# Substitutions in a nanobody against a Bacillaceae cupin protein

The target is a cupin domain-containing protein from Bacillaceae, or possibly a single domain of it. The site in question consists mostly of loops, with small contributions from a helix and a strand.

Target sequence: MTIKKAEESQTFNDARFTKNILFKEEGTTAFILNFLPGQTLPPHPHPGAHVYLFVMEGSGICTIDNEKHDISAKDVIHCEDKQILSVENNGHAPLSIYVVLAKKS

Starting nanobody sequence: QVQLQESGGGLVQSGGSLRLSCAASRNDYSVLWMGWYRQAPGNQRELVASILSNGITYYVDSVKGRFTISRDIAENTVYLQMNSLNPEDTAVYYCKGLYNRPSRSRQYWGKGTQVTVSS

Computed backbone of the complex, before any changes:
Amino acid sequence: MTIKKAEESQTFNDARFTKNILFKEEGTTAFILNFLPGQTLPPHPHPGAHVYLFVMEGSGICTIDNEKHDISAKDVIHCEDKQILSVENNGHAPLSIYVVLAKKS
Amino acid sequence: QVQLQESGGGLVQSGGSLRLSCAASRNDYSVLWMGWYRQAPGNQRELVASILSNGITYYVDSVKGRFTISRDIAENTVYLQMNSLNPEDTAVYYCKGLYNRPSRSRQYWGKGTQVTVSS
């Protein structure tokens, strides 16, 4: 059993979003994405993996296959492996998202 | 360790002005983002104004034209100039700072300062 304090991985950079890995196991990676206002995660798929997102703090826009969804703290999102995912902090406060990538067998 | 200390709150008549300050206990870390929040009794804490490291500012609609956020980079101090205050501005005001720190949590909250606007 391993316990980590998620806030210690809420680090930010004024040039681009950050990705901080918390756990990396066979078939599964868990990490935190952190965005200052105006920062984005570019559109991309996750071939062969389910993507689970939990908004820890802040708000933004999550786009899945060109459909925009407002997201805020406590929202839980699932993205299929072939769907195109992007994230934007279009707000005015920091945004942090906990993400799990779960590979399909 | 960074500690944030707000000052400048108090009781003021409607139409009056206050200037809030939020000073960091250290100034050897760079500021990435600073924000002022407020919380009235029974309400959720709301972002009122913020400033990015590049100087871009934000204001919630209810305070635009009345409040001004600014900072002294050398002293790691952020200010909130509050003009034309009205009773709806009554709240505890908190500052929040994001700092470039290598080893620990990089988000810090002040302890809050009460602003009370009487009619």

All structures and outcomes here are computed predictions, and real binding may differ. Numbering runs sequentially along each chain and follows no antibody scheme. Every substitution is in the nanobody, and each mutant is built from and compared with the reference, meaning the best design so far. Substitutions carry forward only when their mutant becomes the reference.

## Tyr58→Ala

Tyr58, in CDR2, rests against target His92. Does Tyr58→Ala make a better or a worse binder?

A better one, by prediction, and it becomes the reference. Alanine still reaches target His92 with only a methyl group, which suggests that the aromatic ring is more bulk than this spot needs.

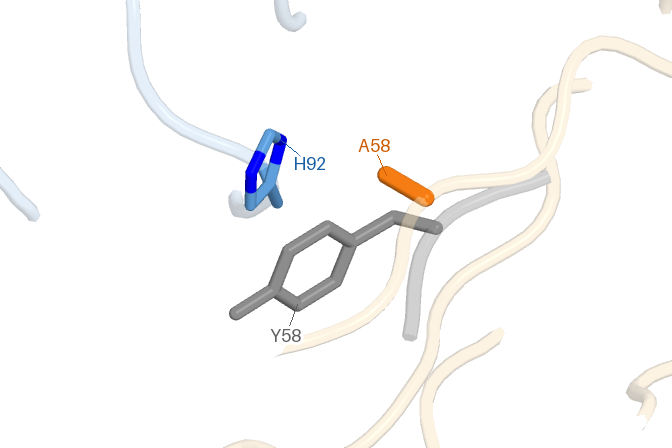
Tyr58→Ala beside target His92, with the old side chain in gray, the new one in orange and the target in blue. In every panel, a dashed line is a polar contact in that particular model; some don't hold up in repeat predictions, and the text doesn't count them.

## Leu98→Gly and Ser105→Pro

In CDR3, Leu98 lies against target Phe12 and Pro94, while Ser105 grazes target Glu7 and Glu8. Is the effect of Leu98→Gly with Ser105→Pro enhancing, neutral or detrimental?

Strongly detrimental to predicted affinity. The mutant cannot be placed reliably on the target, so its contacts are unknown. Glycine removes a hydrophobic side chain and proline restricts the backbone, and this pair alone cannot show which matters.

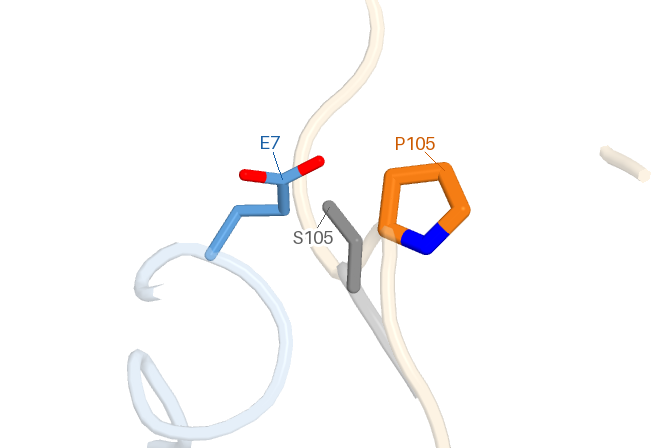
Ser105→Pro near target Glu7, with the mutant overlaid on the reference pose.

## Ser50→Gly

Ser50, in CDR2, forms a hydrogen bond to the backbone of target His92. Does Ser50→Gly strengthen the nanobody's hold?

No, predicted binding gets weaker. Glycine hardly reaches target His92, and losing the hydroxyl's hydrogen bond is the likely cost. Framework Leu47 gains contact with target Ala93 and nanobody Lys96 forms a salt bridge with target Glu57, but these do not compensate.

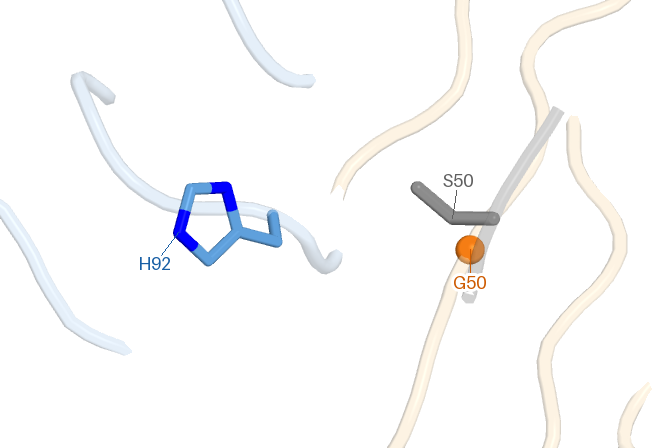
Ser50→Gly beside target His92.

## Leu52→Val and Ser53→Tyr

In CDR2, Leu52 sits against target Pro37, and Ser53 brushes target Asp14. If we make Leu52→Val and Ser53→Tyr, do we lose affinity?

Yes, computed affinity falls. Valine still meets target Pro37, while tyrosine contacts target Asp14 and Leu36 and hydrogen-bonds to the Asp14 backbone. Nanobody Lys96 also pairs with target Glu57. These added contacts do not explain the decline, and neither substitution can be singled out.

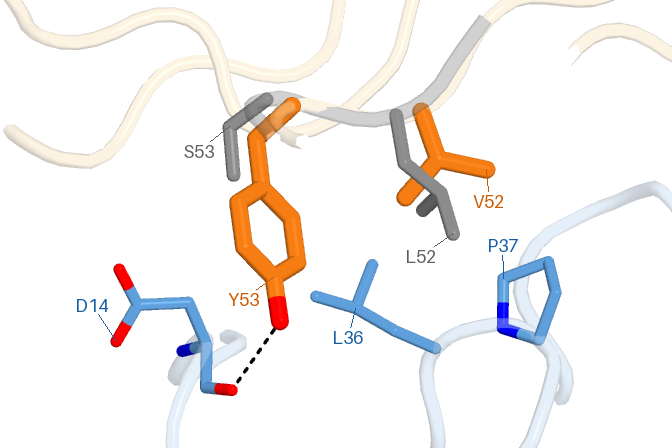
Ser53→Tyr and Leu52→Val with target Asp14, Leu36 and Pro37.

## Ser50→Asp and Leu98→Val

Ser50 bonds to the backbone of target His92, and Leu98 spans target Phe12 and Pro94. Do Ser50→Asp and Leu98→Val give a better or a worse binder?

A worse one, as modelled. Aspartate touches target His92 without the hydrogen bond, and the shorter valine keeps target Phe12 but loses Pro94. Either loss could be responsible. New contacts from nanobody Leu47, Lys96 and Gln107 do not make up the difference.

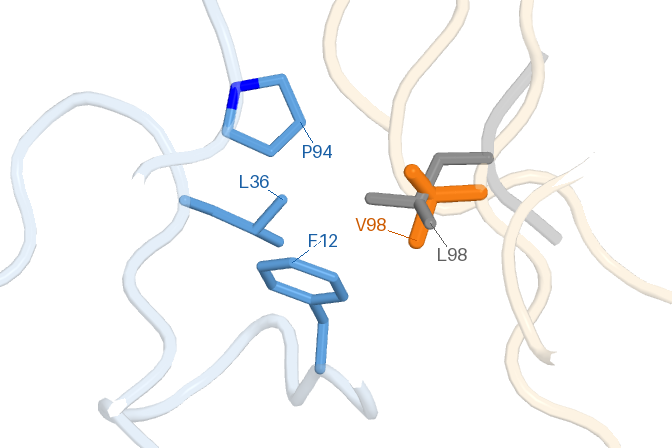
Leu98→Val among target Phe12, Leu36 and Pro94.

## Gln107→Tyr

Gln107, in CDR3, only skims target Gln10, Phe12 and Glu57. How would you classify Gln107→Tyr: enhancing, neutral or detrimental?

Detrimental, according to the prediction. Tyrosine settles against target Pro94, and nanobody Arg104 gains contact with target Glu8. The contacts offer no clear cause, though a large ring might disturb how CDR3 sits.

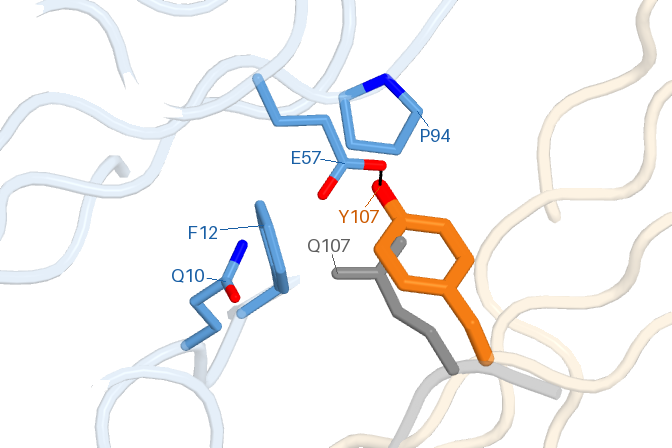
Gln107→Tyr with target Gln10, Phe12, Glu57 and Pro94.

## Leu98→Gly

Leu98 contacts target Phe12 and Pro94, which belong to separate loops. Does Leu98→Gly on its own strengthen binding?

No, predicted binding gets far weaker, and no reliable placement emerges. Removing this side chain is therefore enough to cause a loss like that of the earlier pair with Ser105→Pro. Leucine probably serves as a hydrophobic anchor, and glycine may also loosen CDR3.

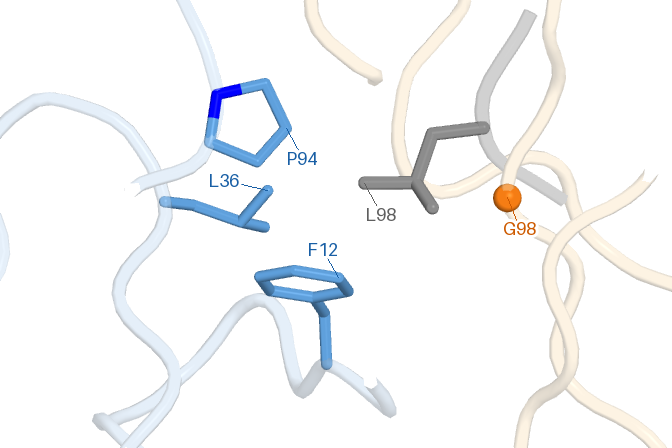
Leu98→Gly with target Phe12, Leu36 and Pro94.

## Arg106→Gly

Arg106, in CDR3, leans on target Thr11. If we make Arg106→Gly, do we lose affinity?

No, predicted affinity is kept, although the reference stays unchanged. Glycine makes only glancing contact with target Gln10, and nanobody Leu47 picks up target Ala93. Arginine's long, charged side chain seems to add little overall.

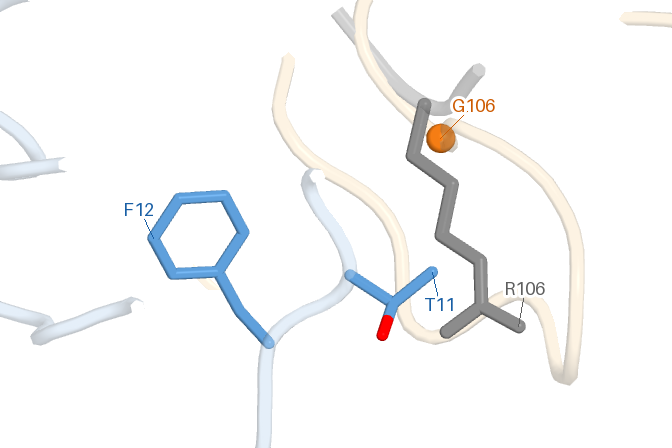
Arg106→Gly near target Thr11 and Phe12.

## Ser105→Asp

Ser105 lies just within reach of target Glu7 and Glu8. Does Ser105→Asp turn this into a better or a worse binder?

A worse binder is predicted. Aspartate finds no stable partner on the target, although nanobody Leu47 gains target Ala93. Repulsion between the new carboxylate and the two glutamates is a plausible reason.

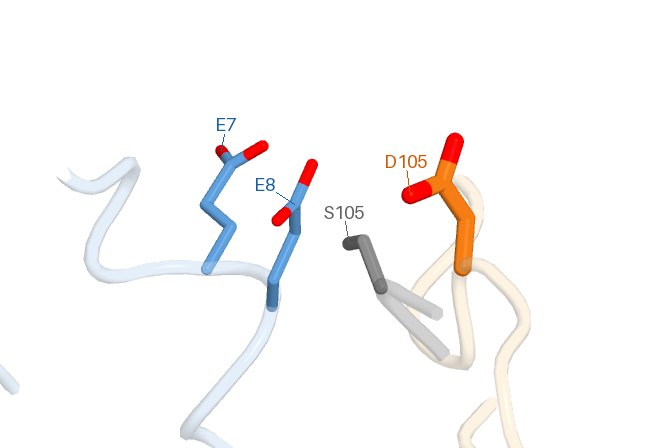
Ser105→Asp near target Glu7 and Glu8.

## Leu32→Met and Ser50→Asn

Leu32, in CDR1, presses against target Phe12 and Asp14, while Ser50 bonds to the backbone of target His92. Is combining Leu32→Met with Ser50→Asn enhancing, neutral or detrimental?

The computed effect is detrimental. Methionine keeps target Phe12 but trades Asp14 for Asn13. Asparagine preserves the backbone hydrogen bond and also rests against target His92. A poorer fit at either position is possible, but the contacts do not settle it.

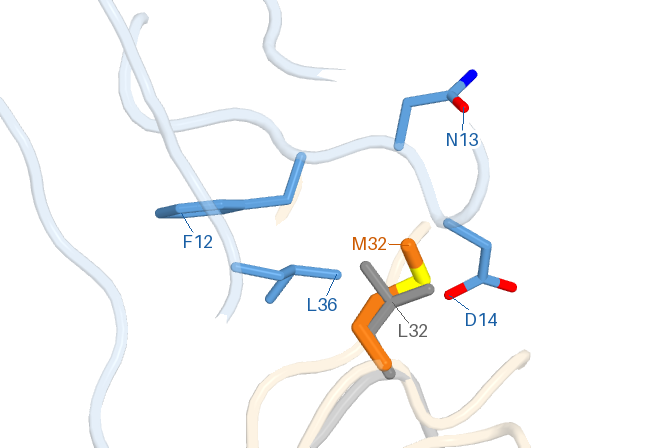
Leu32→Met with target Phe12, Asn13, Asp14 and Leu36.

## Leu32→Arg

Leu32 touches both the aromatic Phe12 and the acidic Asp14 of the target. Does Leu32→Arg tighten the nanobody's hold?

No, modelled binding becomes much weaker. Arginine forms a salt bridge with target Asp14, and nanobody Lys96 forms one with target Glu57, but position 32 no longer covers target Phe12. That nonpolar contact appears to be worth more than charge pairing, which must compete with water.

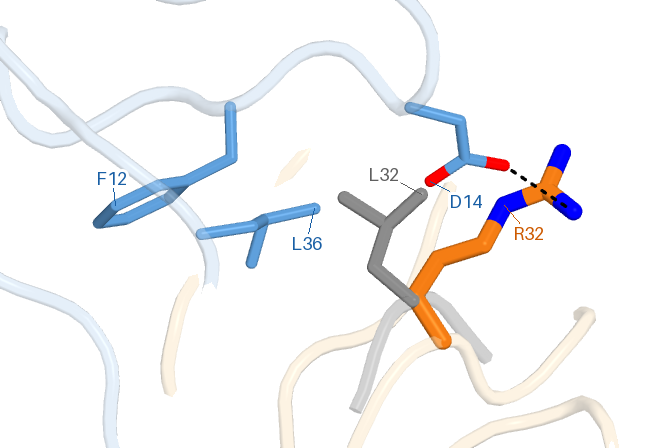
Leu32→Arg with target Phe12, Asp14 and Leu36.

## Ala58→Gly

Ala58, carried forward in CDR2, is in contact with target His92. If we make Ala58→Gly, do we lose affinity?

No, we gain predicted affinity, and this mutant becomes the reference. Glycine scarcely meets target His92, but nanobody Ser50 now nestles against that residue and the backbone of nanobody Tyr59 hydrogen-bonds to it. Nanobody Leu47 also reaches target Ala93. The progression from tyrosine through alanine to glycine suggests that clearing space lets the histidine settle against CDR2.

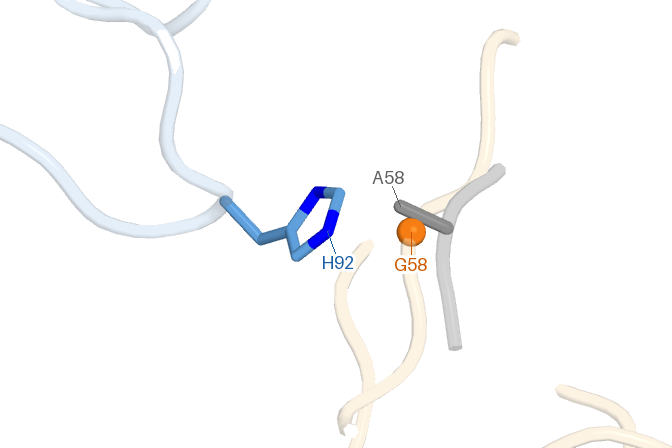
Ala58→Gly beside target His92.

## Leu52→Val and Tyr59→Arg

Leu52 rests on target Pro37, and the backbone of Tyr59, also in CDR2, bonds to target His92. Do Leu52→Val and Tyr59→Arg make a better or a worse binder?

A far worse one, by prediction. Valine retains target Pro37, but arginine loses the hydrogen bond and hardly contacts target His92. Since that bond comes from the backbone, its loss suggests a local shift. Leu52→Val has now appeared in two unfavorable pairs, neither of which isolates its effect.

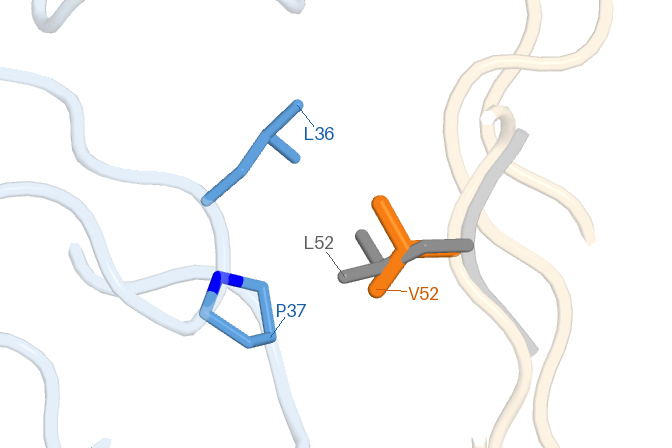
Leu52→Val near target Leu36 and Pro37.

## Ser50→His

Ser50 both touches target His92 and bonds to its backbone. Would you class Ser50→His as enhancing, neutral or detrimental?

Neutral in the prediction, so serine stays. Histidine keeps both interactions, adds another hydrogen bond to target His92 and reaches target Pro37. Nanobody Trp33 gains packing against target His92, and nanobody Ser53 bonds to target Asp14. However, the backbone bond from nanobody Tyr59 disappears, so gains and losses may cancel.

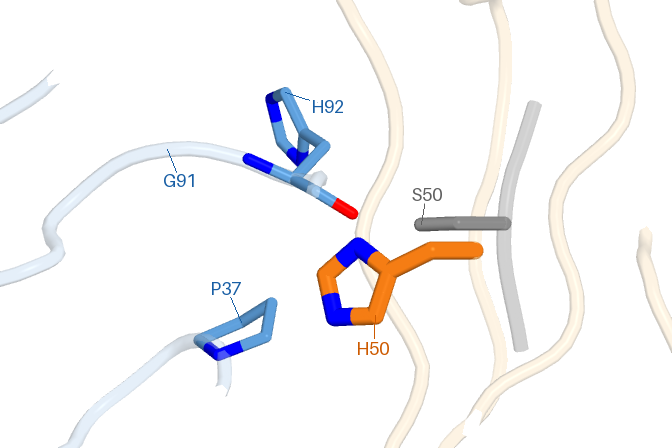
Ser50→His with target Pro37, Gly91 and His92.

## Val31→Phe and Pro102→Gly

Neither Val31 in CDR1 nor Pro102 in CDR3 touches the target consistently. Do Val31→Phe and Pro102→Gly strengthen binding?

Yes, predicted binding strengthens, and both enter the reference. Neither new residue makes lasting target contact, but nanobody Asn100 gains a hydrogen bond to the backbone of target Phe12, while nanobody Leu47 lets go of target Ala93. The benefit is probably indirect. Glycine may free CDR3 to rearrange, or phenylalanine may alter packing within the nanobody, and the two effects cannot be separated.

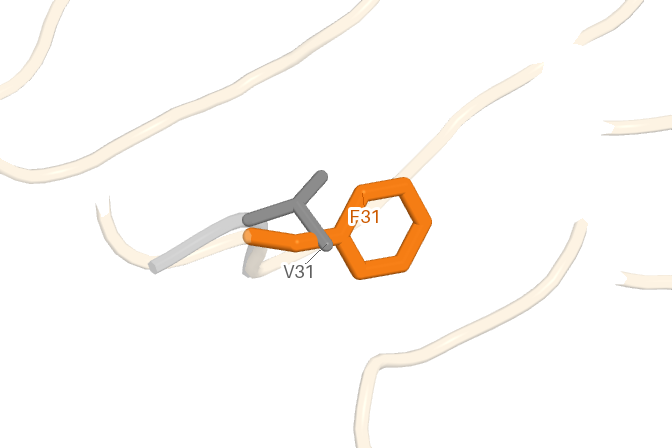
Val31→Phe, with no target residue close enough to be drawn.

## Leu98→Asn

In the present reference, Leu98 lies against target Phe12. If we make Leu98→Asn, do we lose affinity?

Yes, expected affinity falls sharply. Asparagine only grazes target Phe12 and Pro94, and nanobody Leu32 loses contact with target Asp14. Asparagine resembles leucine in shape but is polar, so this position seems to need hydrophobic character as well as reach.

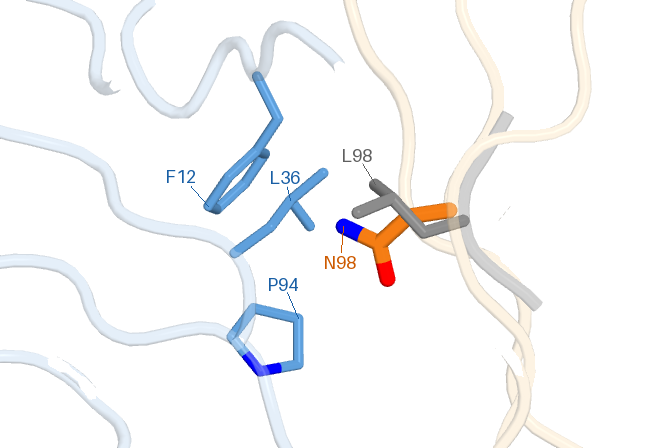
Leu98→Asn among target Phe12, Leu36 and Pro94.

## Ser105→Thr

Ser105 now sits against target Thr11 and hydrogen-bonds to the backbone of target Phe12. Does Ser105→Thr give a better or a worse binder?

Neither; predicted binding stays comparable, and serine remains. Threonine preserves both interactions and adds packing against target Phe12, while nanobody Leu52 reaches target Leu36. The shared hydroxyl probably explains why either residue serves.

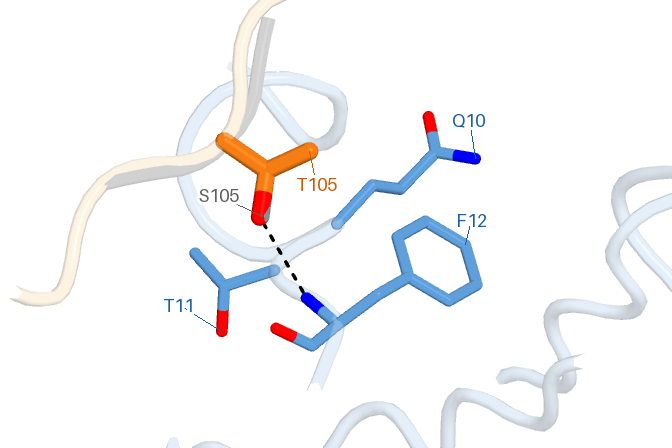
Ser105→Thr with target Gln10, Thr11 and Phe12.

## Ser103→Lys

Ser103, in CDR3, makes only faint contact with target Thr11. Is Ser103→Lys enhancing, neutral or detrimental?

Neutral, as computed, and it is not carried forward. Lysine touches target Thr11 just as lightly. The position probably lies at the rim of the interface, where extra length and charge can remain in solvent.

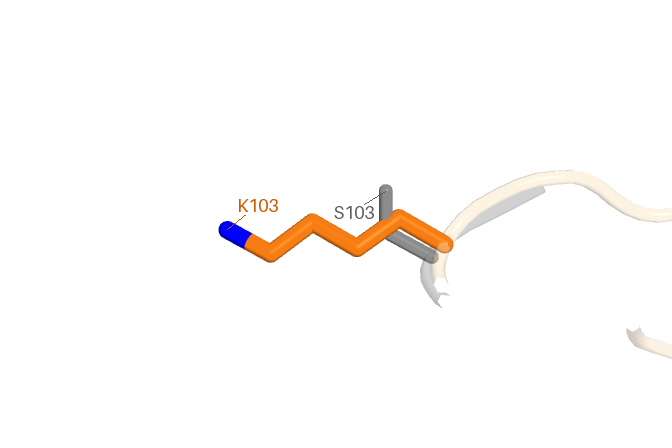
Ser103→Lys, with no target residue near enough to be shown.

## Ser53→His and Ser103→His

Ser53 brushes target Asp14, and Ser103 skims target Thr11. Do Ser53→His and Ser103→His strengthen the nanobody's hold?

No, modelled binding stays roughly where it is, and the reference stands. Nanobody His53 makes fuller contact with target Asp14, while nanobody His103 remains at the fringe of target Thr11. Both positions seem to have room for a ring, with no net benefit from this pair.

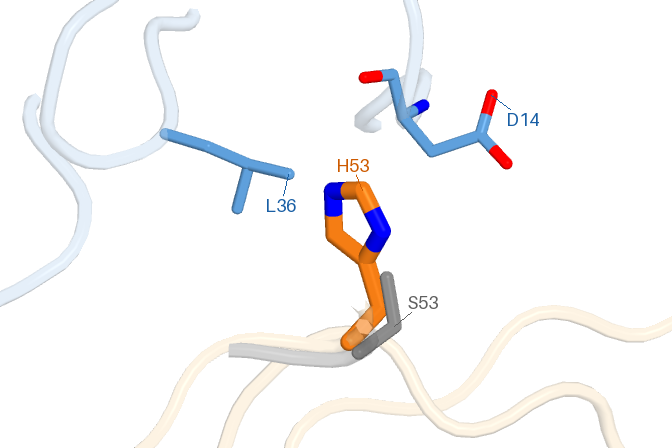
Ser53→His near target Asp14 and Leu36.

## The resulting design

The best design carries Val31→Phe, Tyr58→Gly (by way of alanine) and Pro102→Gly. It is predicted to bind far better than the starting nanobody, and its interface is modelled with confidence.

Its sequence: QVQLQESGGGLVQSGGSLRLSCAASRNDYSFLWMGWYRQAPGNQRELVASILSNGITGYVDSVKGRFTISRDIAENTVYLQMNSLNPEDTAVYYCKGLYNRGSRSRQYWGKGTQVTVSS

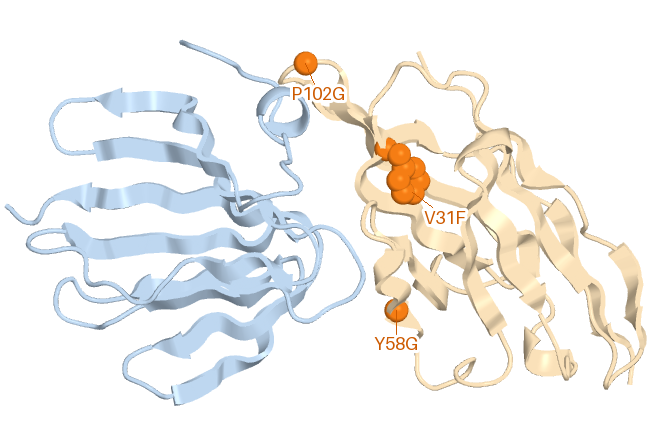
The whole final complex, with the target in pale blue, the nanobody in pale orange and the side chains that differ from the start as orange spheres.

## What this target wants from a binder

The predictions favor hydrophobic cover for target Phe12, supplied by nanobody Leu32 and Leu98. Nanobody Trp33 lies across target Pro37, Ala93 and Pro94, and nanobody Leu52 also meets Pro37. Both look worth preserving, although tryptophan is never varied and Leu52 changes only in pairs.

Around target His92, the predictions favor space and hydrogen bonds. Glycine does best at nanobody position 58, with Leu47 touching the histidine and Trp33, Ser50 and the Tyr59 backbone bonding to it. Position 50 seems to need a hydrogen-bonding side chain, and histidine serves about as well as serine. In CDR3, Asn100 and a small hydroxyl-bearing residue at 105 engage the backbone of target Phe12, an arrangement seen once Phe31 and Gly102 are introduced together. Nanobody positions 103 and 106 tolerate the substitutions tried.

The predictions argue most strongly against glycine or asparagine at nanobody position 98, arginine at 32, and Val52 combined with Arg59. They also disfavor Gly50, Asp105 and Tyr107 in the backgrounds tested. Extra contacts alone are a poor guide: several mutants gain a salt bridge to target Glu57 and still lose predicted affinity.